Learning to design a minibinder against a Paenibacillus DUF1934 protein

The target, a DUF1934 domain-containing protein from Paenibacillus: MNHKQHVWIEFDSTQDNEKVSQQMAGEWYIKGKAFYITYEEQTEAGTIRHLLRYEPSELKVMRKGALESEQIYRMHERRQGYYDNRIVKLELQAYTHQLAIRDQYDQVVLGLPSKLPFSLIWEYDLFVGEQATGRFKLRLLLKEATK

The starting binder: MEEELKEELKELLEELEEAAEELEELNKEAAEEMRAAVAKAIVKYIWIRDRPSPKGGSGSGIERLIETLKRILEKMEELIEEFKA

In silico complex, binder last:
């Protein structure tokens, strides 16, 4: 049985010159060689369940429900993914320039973080077929939720 | 209506593909640039949808996508006329 910890998530993302910052509640747990982050988003089209799986050198981001998507990120690799929101359906590829965990002292964590808070950071180029469509930079800061 | 916007988007994407095919016969580099613009507009739409949406926001991402795609189609049609002249 995995011990799930309630967390606050601070989400920062950048697409070219556009920045978005958001906060949400979620869960964090370690299982095997990976950690997992889960959270839900309520939209007019329904609930979207988010699952991120991190192990050293690989991040997998999955969405299920009103939106379905999956994308794998590995340093310096162009990896296949998909996106389907029932209006637009795409096959995607992401080439990853950065994937890192940083602890509360802003130092790189080489394995899995053992405690909160920590940041998960990744940066990539996104492709639709042969078309490069933009550079994305994302950061999640996970903190203990007060209970 | 969201369903009406979905139908409009589907029709617009069909028009864009037809225009891109016509443009490609006239100027392959121009067609490639327009196809890239379409891909970037769609990705910007899904990127906006890849985060929790703030409540009470005005306008939908699909409306902005449709507006952007219409401008791209207009540009493609202008280029087609230019290259035929």
């Amino acid at each position: 049985m995995n011990h799930k910890q309630h967390v606050w998530i601070e989400f920062d993302s950048t697409q070219d010159n556009e920045k978005v910052s958001q906060q949400m509640a979620g869960e964090w747990y370690i299982k095997g060689k990976a950690f997992y982050i889960t959270y839900e988003e309520q939209t007019e089209a329904g609930t979207i369940r988010h699952l991120l799986r991190y192990e050293p050198s690989e991040l997998k981001v999955m969405r299920k429900g009103a939106l379905e998507s999956e994308q794998i990120y590995r340093m310096h690799e162009r990896r296949q993914g998909y996106y389907d929101n029932r209006i637009v359906k795409l096959e995607l590829q992401a080439y990853t320039h950065q994937l890192a965990i940083r602890d509360q002292y802003d130092q790189v964590v080489l394995g899995l973080p053992s405690k909160l808070p920590f940041s998960l950071i990744w940066e990539y180029d996104l492709f639709v077929g042969e078309q490069a469509t933009g550079r994305f930079k994302l950061r999640l800061l996970l903190k203990e939720a007060t209970k | 209506m969201e369903e009406e916007l979905k139908e409009e988007l589907k029709e617009l994407l069909e028009e864009l593909e037809e225009a891109a095919e016509e443009l490609e016969e006239l100027n392959k580099e121009a067609a490639e640039e327009m196809r890239a613009a379409v891909a970037k507009a769609i990705v910007k739409y899904i990127w906006i949808r890849d985060r929790p949406s703030p409540k009470g926001g005005s306008g939908s991402g699909i409306e902005r996508l449709i507006e952007t795609l219409k401008r791209i189609l207009e540009k493609m049609e202008e280029l087609i006329e230019e290259f035929k002249a």

The target site lies mostly on strands. It includes a hydrophobic patch of Leu90, Leu126 and Phe136, the charged Glu18 and Arg63, and a stretch from Tyr83 to Lys89. The binder meets it mainly with its second helix, helped by the first and third. All structures and binding outcomes here are computer predictions, with nothing measured. Each mutant is compared with the template, the best design so far, and every swap is in the binder.

Problem: Binder Ala39 rests against target Gln131 and Lys40 against target Thr133, while Ala36 and Tyr45 only graze the target. What does p.Ala36Ile/p.Ala39Leu/p.Lys40Arg/p.Tyr45Ile do?

Solution: It underperforms badly in silico, with no reliable binding pose. Added bulk along the second helix may prevent close seating, but no single swap can be blamed.

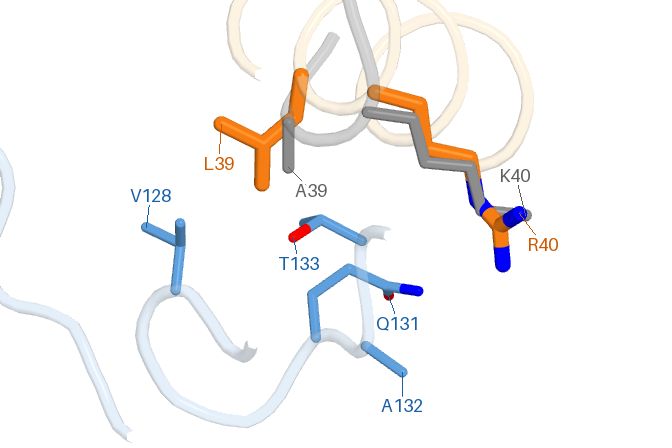
The swaps p.Ala39Leu/p.Lys40Arg near target Gln131 and Thr133, with old side chains gray, new ones orange and target residues blue. These views use one predicted model apiece and draw its polar contacts as dashes; only those that persist from model to model count as bonds in the text.

Problem: Binder Lys40 lies on target Thr133, and Lys44 forms a salt bridge with target Glu18. How does p.Lys40Tyr/p.Lys44Asp fare?

Solution: The mutant underperforms in silico. Tyr40 keeps the contact, but Asp44 finds no lasting partner. A short acid cannot pair with a glutamate, which probably contributes to the loss.

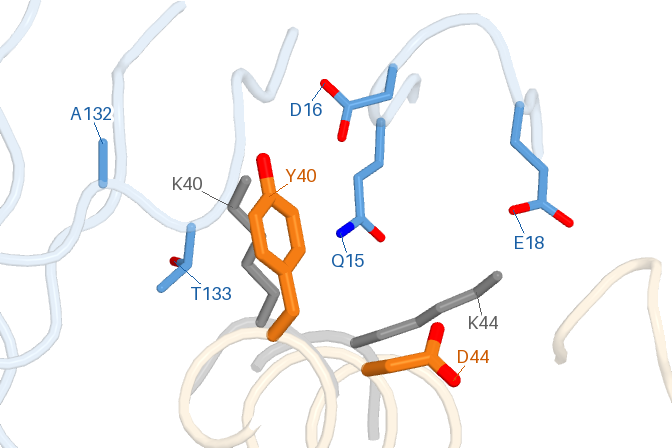
The swaps p.Lys40Tyr/p.Lys44Asp near target Gln15, Glu18 and Thr133.

Problem: In the binder's first helix, Lys6 and Leu9 both lean on target Ile87. What follows from p.Lys6Glu/p.Leu9Ile?

Solution: Predicted binding is about level, so the template stays. Glu6 keeps its contact and pairs with target Lys89, while Ile9 loosens and binder Lys44 loses its salt bridge. Gains and losses may cancel.

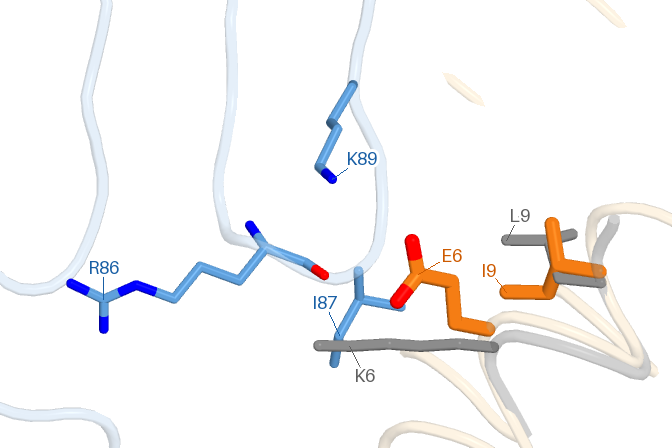
The swaps p.Lys6Glu/p.Leu9Ile near target Ile87 and Lys89, with the old binder overlaid on the new pose.

Problem: Binder Glu32 skims target Gln131, Lys44 pairs with target Glu18, Ile46 sits on target Tyr83, and Arg51 covers target Val20 and Gln22. Does p.Glu32Met/p.Lys44Arg/p.Ile46Asn/p.Arg51Phe help?

Solution: No, it underperforms in silico. Yet Arg44 keeps the salt bridge, Asn46 adds a hydrogen bond to target Asn85, and Phe51 shifts to target Phe11 and Leu138. These contacts do not explain the decline.

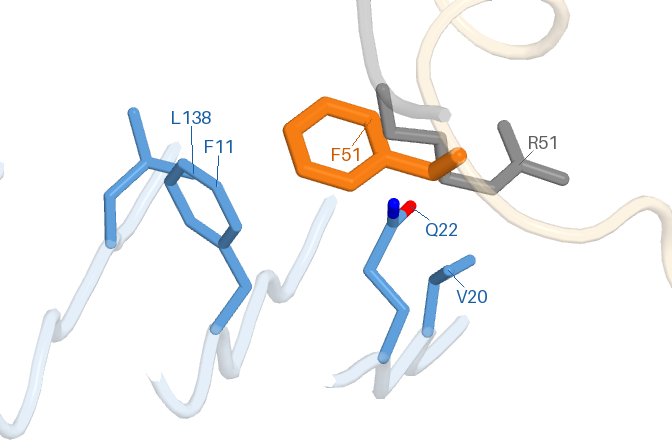
The swap p.Arg51Phe among target Phe11, Val20, Gln22 and Leu138.

Problem: Binder Ile42 meets target Leu90, Ile46 and Asp50 share target Tyr83, and Asp50 also pairs with target Arg63. Binder Glu32 is peripheral. What about p.Glu32Lys/p.Ile42Tyr/p.Ile46Lys/p.Asp50Tyr?

Solution: The mutant falls far behind in silico and has no dependable pose. Tyrosine cannot supply the charge that matched target Arg63, and the larger side chains may crowd the interface.

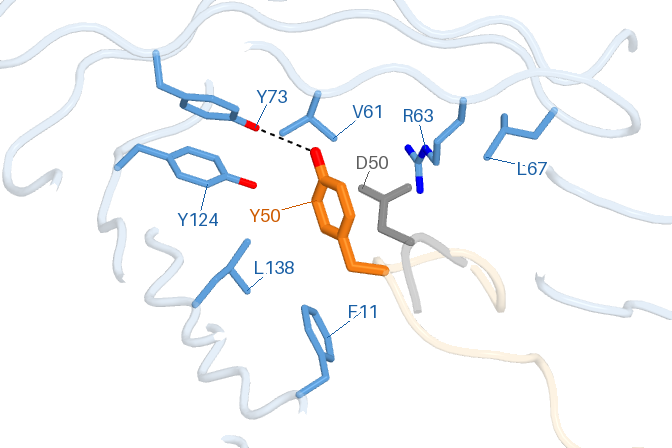
The swap p.Asp50Tyr near target Arg63, Leu67 and Tyr124.

Problem: Binder Trp47 spreads over target Ser13, Thr14, Gln15, Glu18, Val20 and Phe136. Binder Lys6 and Leu9 touch target Ile87, and Ile46 touches target Tyr83. How does p.Lys6Glu/p.Leu9Ser/p.Ile46Val/p.Trp47Met compare?

Solution: It underperforms in silico, and its placement is uncertain. A flexible methionine is unlikely to replace tryptophan's broad ring, though the other swaps could matter too.

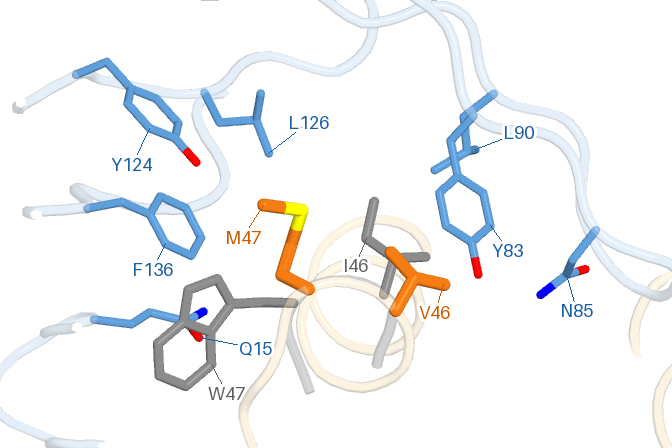
The swaps p.Ile46Val/p.Trp47Met near target Gln15, Tyr83 and Phe136.

Problem: Binder Asp50 pairs with target Arg63 and Lys6 lies on target Ile87, while Ala36 and Pro54 merely brush the target. What comes of p.Lys6Glu/p.Ala36Glu/p.Asp50Glu/p.Pro54Ile?

Solution: Little changes in silico, and the template is kept. Glu50 preserves the salt bridge, Glu6 keeps its contact, Glu36 stays marginal and Ile54 has no steady partner. A longer acid seems tolerable at position 50 in this setting.

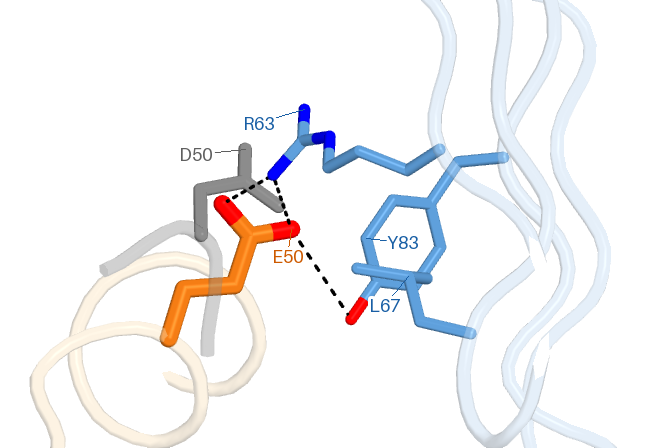
The swap p.Asp50Glu beside target Arg63, Leu67 and Tyr83.

Problem: Binder Val43 nestles among target Leu126, Thr133 and Phe136, with Lys40 also on Thr133. Binder Arg51 and Pro52 both meet target Gln22, the proline through a backbone hydrogen bond. What does p.Lys40Ala/p.Val43Leu/p.Arg51Gln/p.Pro52Lys do?

Solution: It underperforms by a wide margin in silico, leaving no trustworthy pose. Leucine may be too large for the valine's niche, although the swaps cannot be separated.

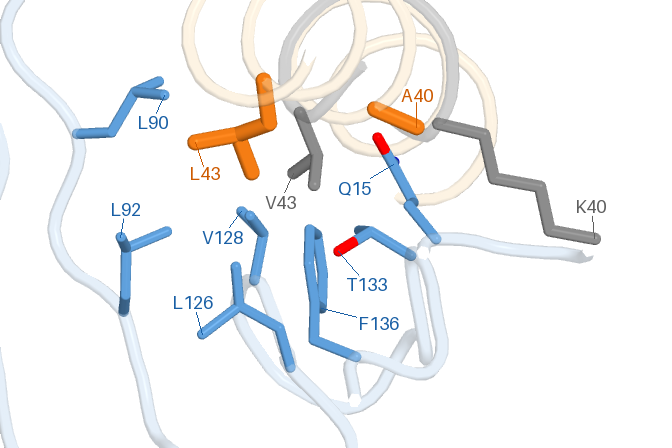
The swaps p.Lys40Ala/p.Val43Leu near target Leu126, Thr133 and Phe136.

Problem: Binder Leu13 has no regular partner, Glu32 and Pro54 graze the target, and Lys44 pairs with target Glu18. How does p.Leu13Arg/p.Glu32Gln/p.Lys44Arg/p.Pro54Asn fare?

Solution: This mutant outperforms in silico and becomes the template. Arg44 holds the salt bridge, Arg13 just reaches target Val88 and Leu90, and binder Lys6 gains a hydrogen bond to the backbone of target Arg86. Gln32 and Asn54 make little or no contact. Arg44 also appeared in a losing mutant, so the credit belongs to the set.

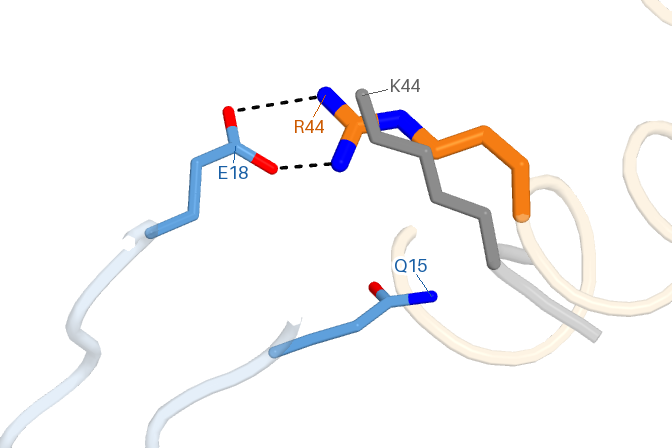
The swap p.Lys44Arg beside target Gln15 and Glu18.

Problem: In the new template, neither binder Pro52, at the end of the second helix, nor Gly56, in the following loop, holds on to the target. What follows from p.Pro52Lys/p.Gly56Asn?

Solution: It outperforms in silico, and both swaps carry forward. Lys52 forms a salt bridge with target Glu18 and lies across target Val20, while Asn56 stays free. Lysine's charged tip and hydrocarbon stem suit those partners and probably explain the gain, though Lys52 did not rescue the earlier mutant containing Leu43.

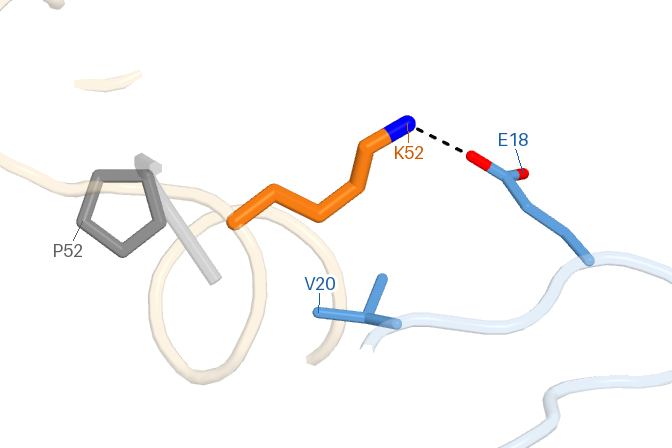
The swap p.Pro52Lys beside target Glu18 and Val20, with the old binder overlaid on the new pose.

Problem: Binder Arg44 now bonds to target Gln15 as well as Glu18, whereas Arg13, Lys55 and Ile62 touch the target only lightly. Is p.Arg13Gln/p.Arg44Ser/p.Lys55Gly/p.Ile62Leu an improvement?

Solution: The mutant underperforms in silico. Leu62 settles on target Ile87, but Gln13 and Gly55 let go, Ser44 loses both bonds, and binder Val43 leaves target Phe136. As with Asp44, the missing positive charge is a likely cause.

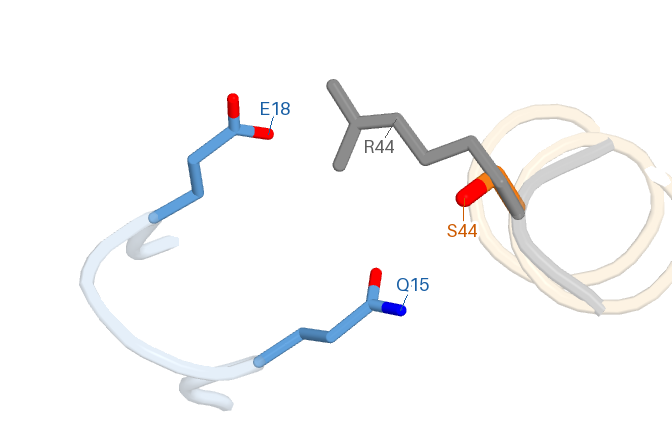
The swap p.Arg44Ser beside target Gln15 and Glu18.

Problem: Binder Ala39 rests on target Val128 and Gln131, and Val38 has no steady contact. What does p.Val38Ile/p.Ala39Tyr change?

Solution: The two designs roughly tie in silico, so the template stands. Tyr39 keeps the same partners and Ile38 gains none. Position 39 apparently has room for a ring, so bulk there alone is a poor explanation for the first mutant's decline.

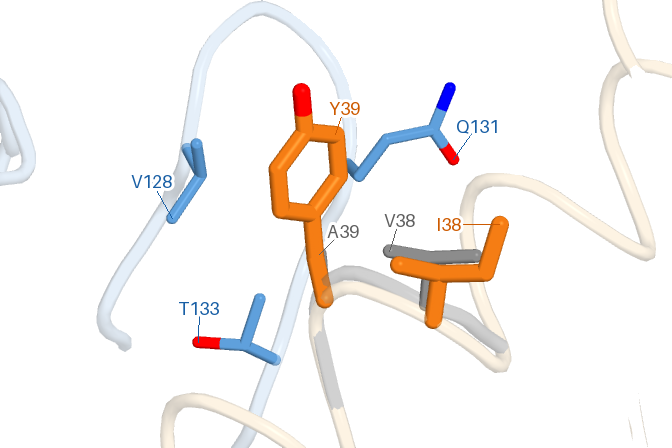
The swaps p.Val38Ile/p.Ala39Tyr near target Val128, Gln131 and Thr133.

Problem: Binder Lys6, Arg35 and Ile46 lie against target Ile87, Gln131 and Tyr83 respectively, and Lys55 brushes target Glu44. How does p.Lys6Arg/p.Arg35Glu/p.Ile46Tyr/p.Lys55Tyr compare?

Solution: It underperforms severely in silico, with no convincing pose. One suspect is Tyr46, whose ring may not fit beside target Tyr83.

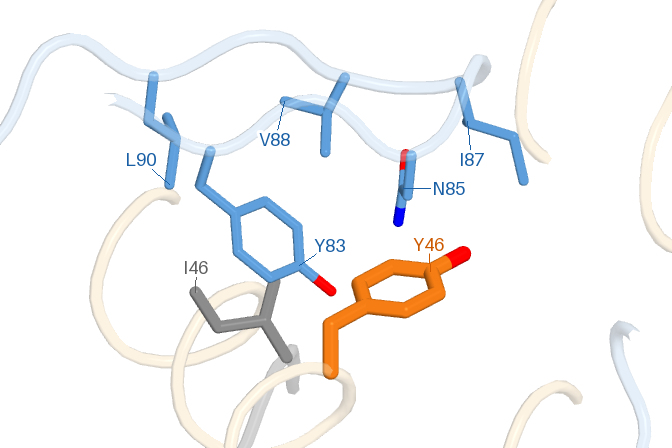
The swap p.Ile46Tyr near target Tyr83, Asn85 and Val88.

Problem: Binder Val43 sits on the hydrophobic patch, Asp50 bonds to target Arg63 and Tyr83, and Arg49 and Ile62 skim target Ile87. What comes of p.Val43Thr/p.Arg49Phe/p.Asp50Glu/p.Ile62Leu?

Solution: In silico, it underperforms heavily. Thr43 hydrogen bonds to target Thr133 but abandons Leu126 and Phe136. Glu50 keeps its salt bridge but loses target Tyr83. Phe49 and Leu62 settle on target Asn85 and Ile87 respectively. Threonine is about valine's size, so its polarity may be the trouble, perhaps compounded by Glu50.

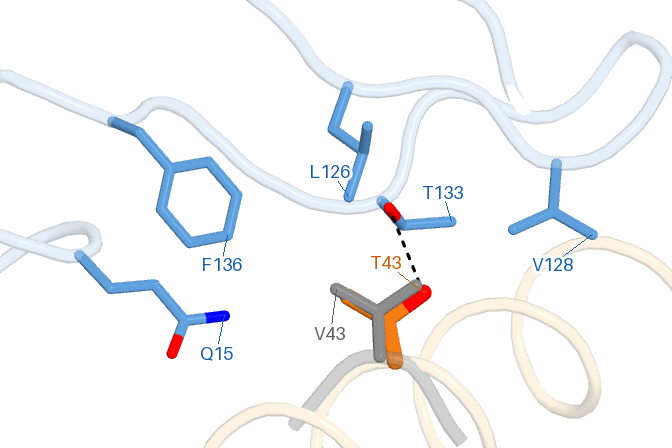
The swap p.Val43Thr among target Leu126, Thr133 and Phe136.

Problem: Binder Arg51 covers target Phe11 and Val20 and bonds to target Ser13, close to the like charge of target Arg63. Binder Ile46 meets target Tyr83, while Arg49 and Glu14 make little or no contact. What about p.Glu14Lys/p.Ile46Asn/p.Arg49Ala/p.Arg51Thr?

Solution: The mutant underperforms sharply in silico and lacks a credible pose. Both mutants with Asn46 have lost ground, hinting that a polar amide suits this spot poorly, but neither isolates it.

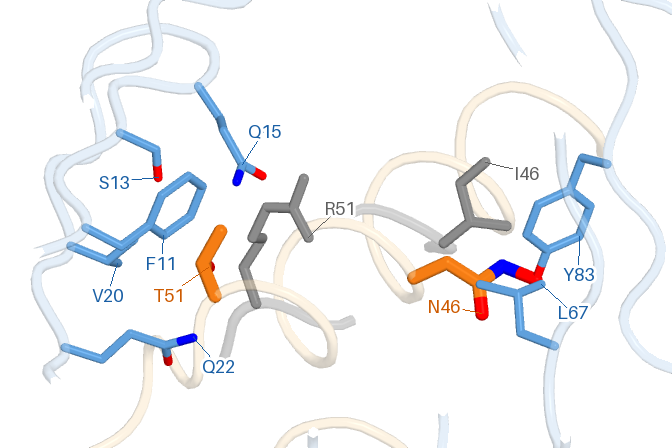
The swaps p.Ile46Asn/p.Arg51Thr near target Ser13, Val20 and Tyr83.

Problem: Binder Arg35, Ile42 and Tyr45 rest on target Gln131, Leu90 and Val88 respectively, and Arg51 still bonds to target Ser13. What does p.Arg35Glu/p.Ile42Val/p.Tyr45Phe/p.Arg51His do?

Solution: It draws about level in silico and is not adopted. Glu35 loosens, Val42 adds target Val88, Phe45 adds target Ile87, and His51 keeps the hydrogen bond. Preserving hydrophobic character at positions 42 and 45 seems to be enough.

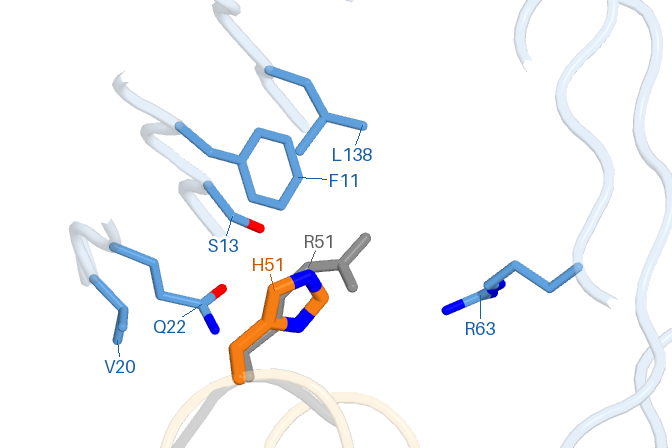
The swap p.Arg51His near target Phe11, Ser13, Val20 and Arg63.

Problem: Binder Lys52 pairs with target Glu18, Asp50 bonds to target Arg63 and Tyr83, Ile42 lies on target Leu90, and Arg13 grazes that same strand. How does p.Arg13Lys/p.Ile42His/p.Asp50Glu/p.Lys52Ala fare?

Solution: It underperforms in silico. His42 stays on target Leu90, but Ala52 and Lys13 lose contact, and Glu50 again keeps its salt bridge while giving up target Tyr83. The loss fits the idea that Lys52 helps, without proving it.

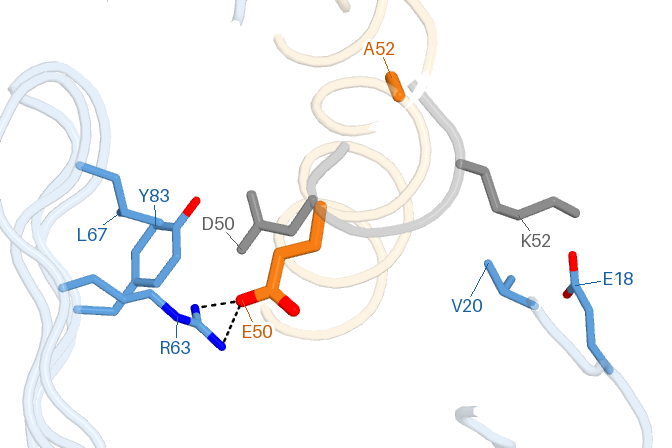
The swaps p.Asp50Glu/p.Lys52Ala near target Glu18, Val20, Arg63 and Tyr83.

Problem: Binder Ile46 sits on target Tyr83, and Arg51 meets target Phe11, Ser13 and Val20 near Arg63. Binder Leu9 skims target Ile87 and Val88, and Ser53 is free. What follows from p.Leu9Ile/p.Ile46Ala/p.Arg51Thr/p.Ser53Glu?

Solution: The mutant outperforms in silico and takes over as the template. Ala46 still meets target Tyr83, and Thr51 keeps target Val20 without the charge repulsion. Ile9 and Glu53 add no contacts, but binder Arg13 now bonds to the backbone of target Lys89, and binder Ile42 reaches target Val88. Smaller side chains may let the helices seat better. Thr51 also appeared in a heavy loss, so its value may depend on its companions.

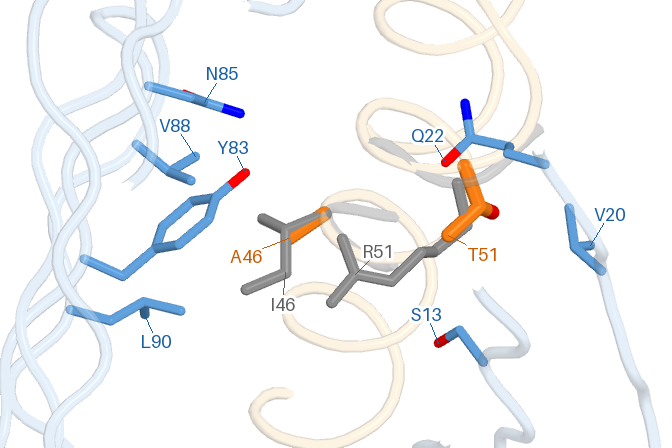
The swaps p.Ile46Ala/p.Arg51Thr near target Val20, Tyr83 and Val88.

That mutant is the best overall, far outperforming the starting binder in silico, with a confidently predicted interface. Its sequence: MEEELKEEIKELREELEEAAEELEELNKEAAQEMRAAVAKAIVRYAWIRDTKENKNGSGSGIERLIETLKRILEKMEELIEEFKA

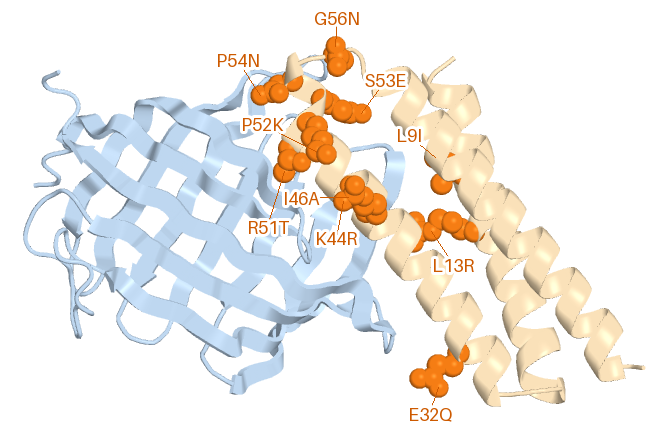
The final complex, with the target pale blue, the binder pale orange and side chains that differ from the start as orange spheres.

The predictions favor a second helix with a close-fitting hydrophobic center. Binder position 43 suits valine against target Leu126 and Phe136, and position 47 suits tryptophan spanning target Gln15, Val20 and Phe136. Binder position 42 takes isoleucine or valine against target Val88 and Leu90, with an aromatic ring at 45 over target Ile87 and Val88. The best design has small residues at 46 and 51, alanine on target Tyr83 and threonine on target Val20.

Around that center, the predictions favor long, positive side chains at binder positions 44 and 52, facing target Glu18, and aspartate at 50, joining target Arg63 and Tyr83. From the first helix, binder Lys6 and Arg13 add hydrogen bonds to the target's backbone.

They argue against enlarging binder Val43 or making it polar, replacing Trp47, putting bulky or polar residues at 42 or 46, and removing the charges at 44, 50 or 52. Because every mutant combines swaps, each of these preferences remains an inference.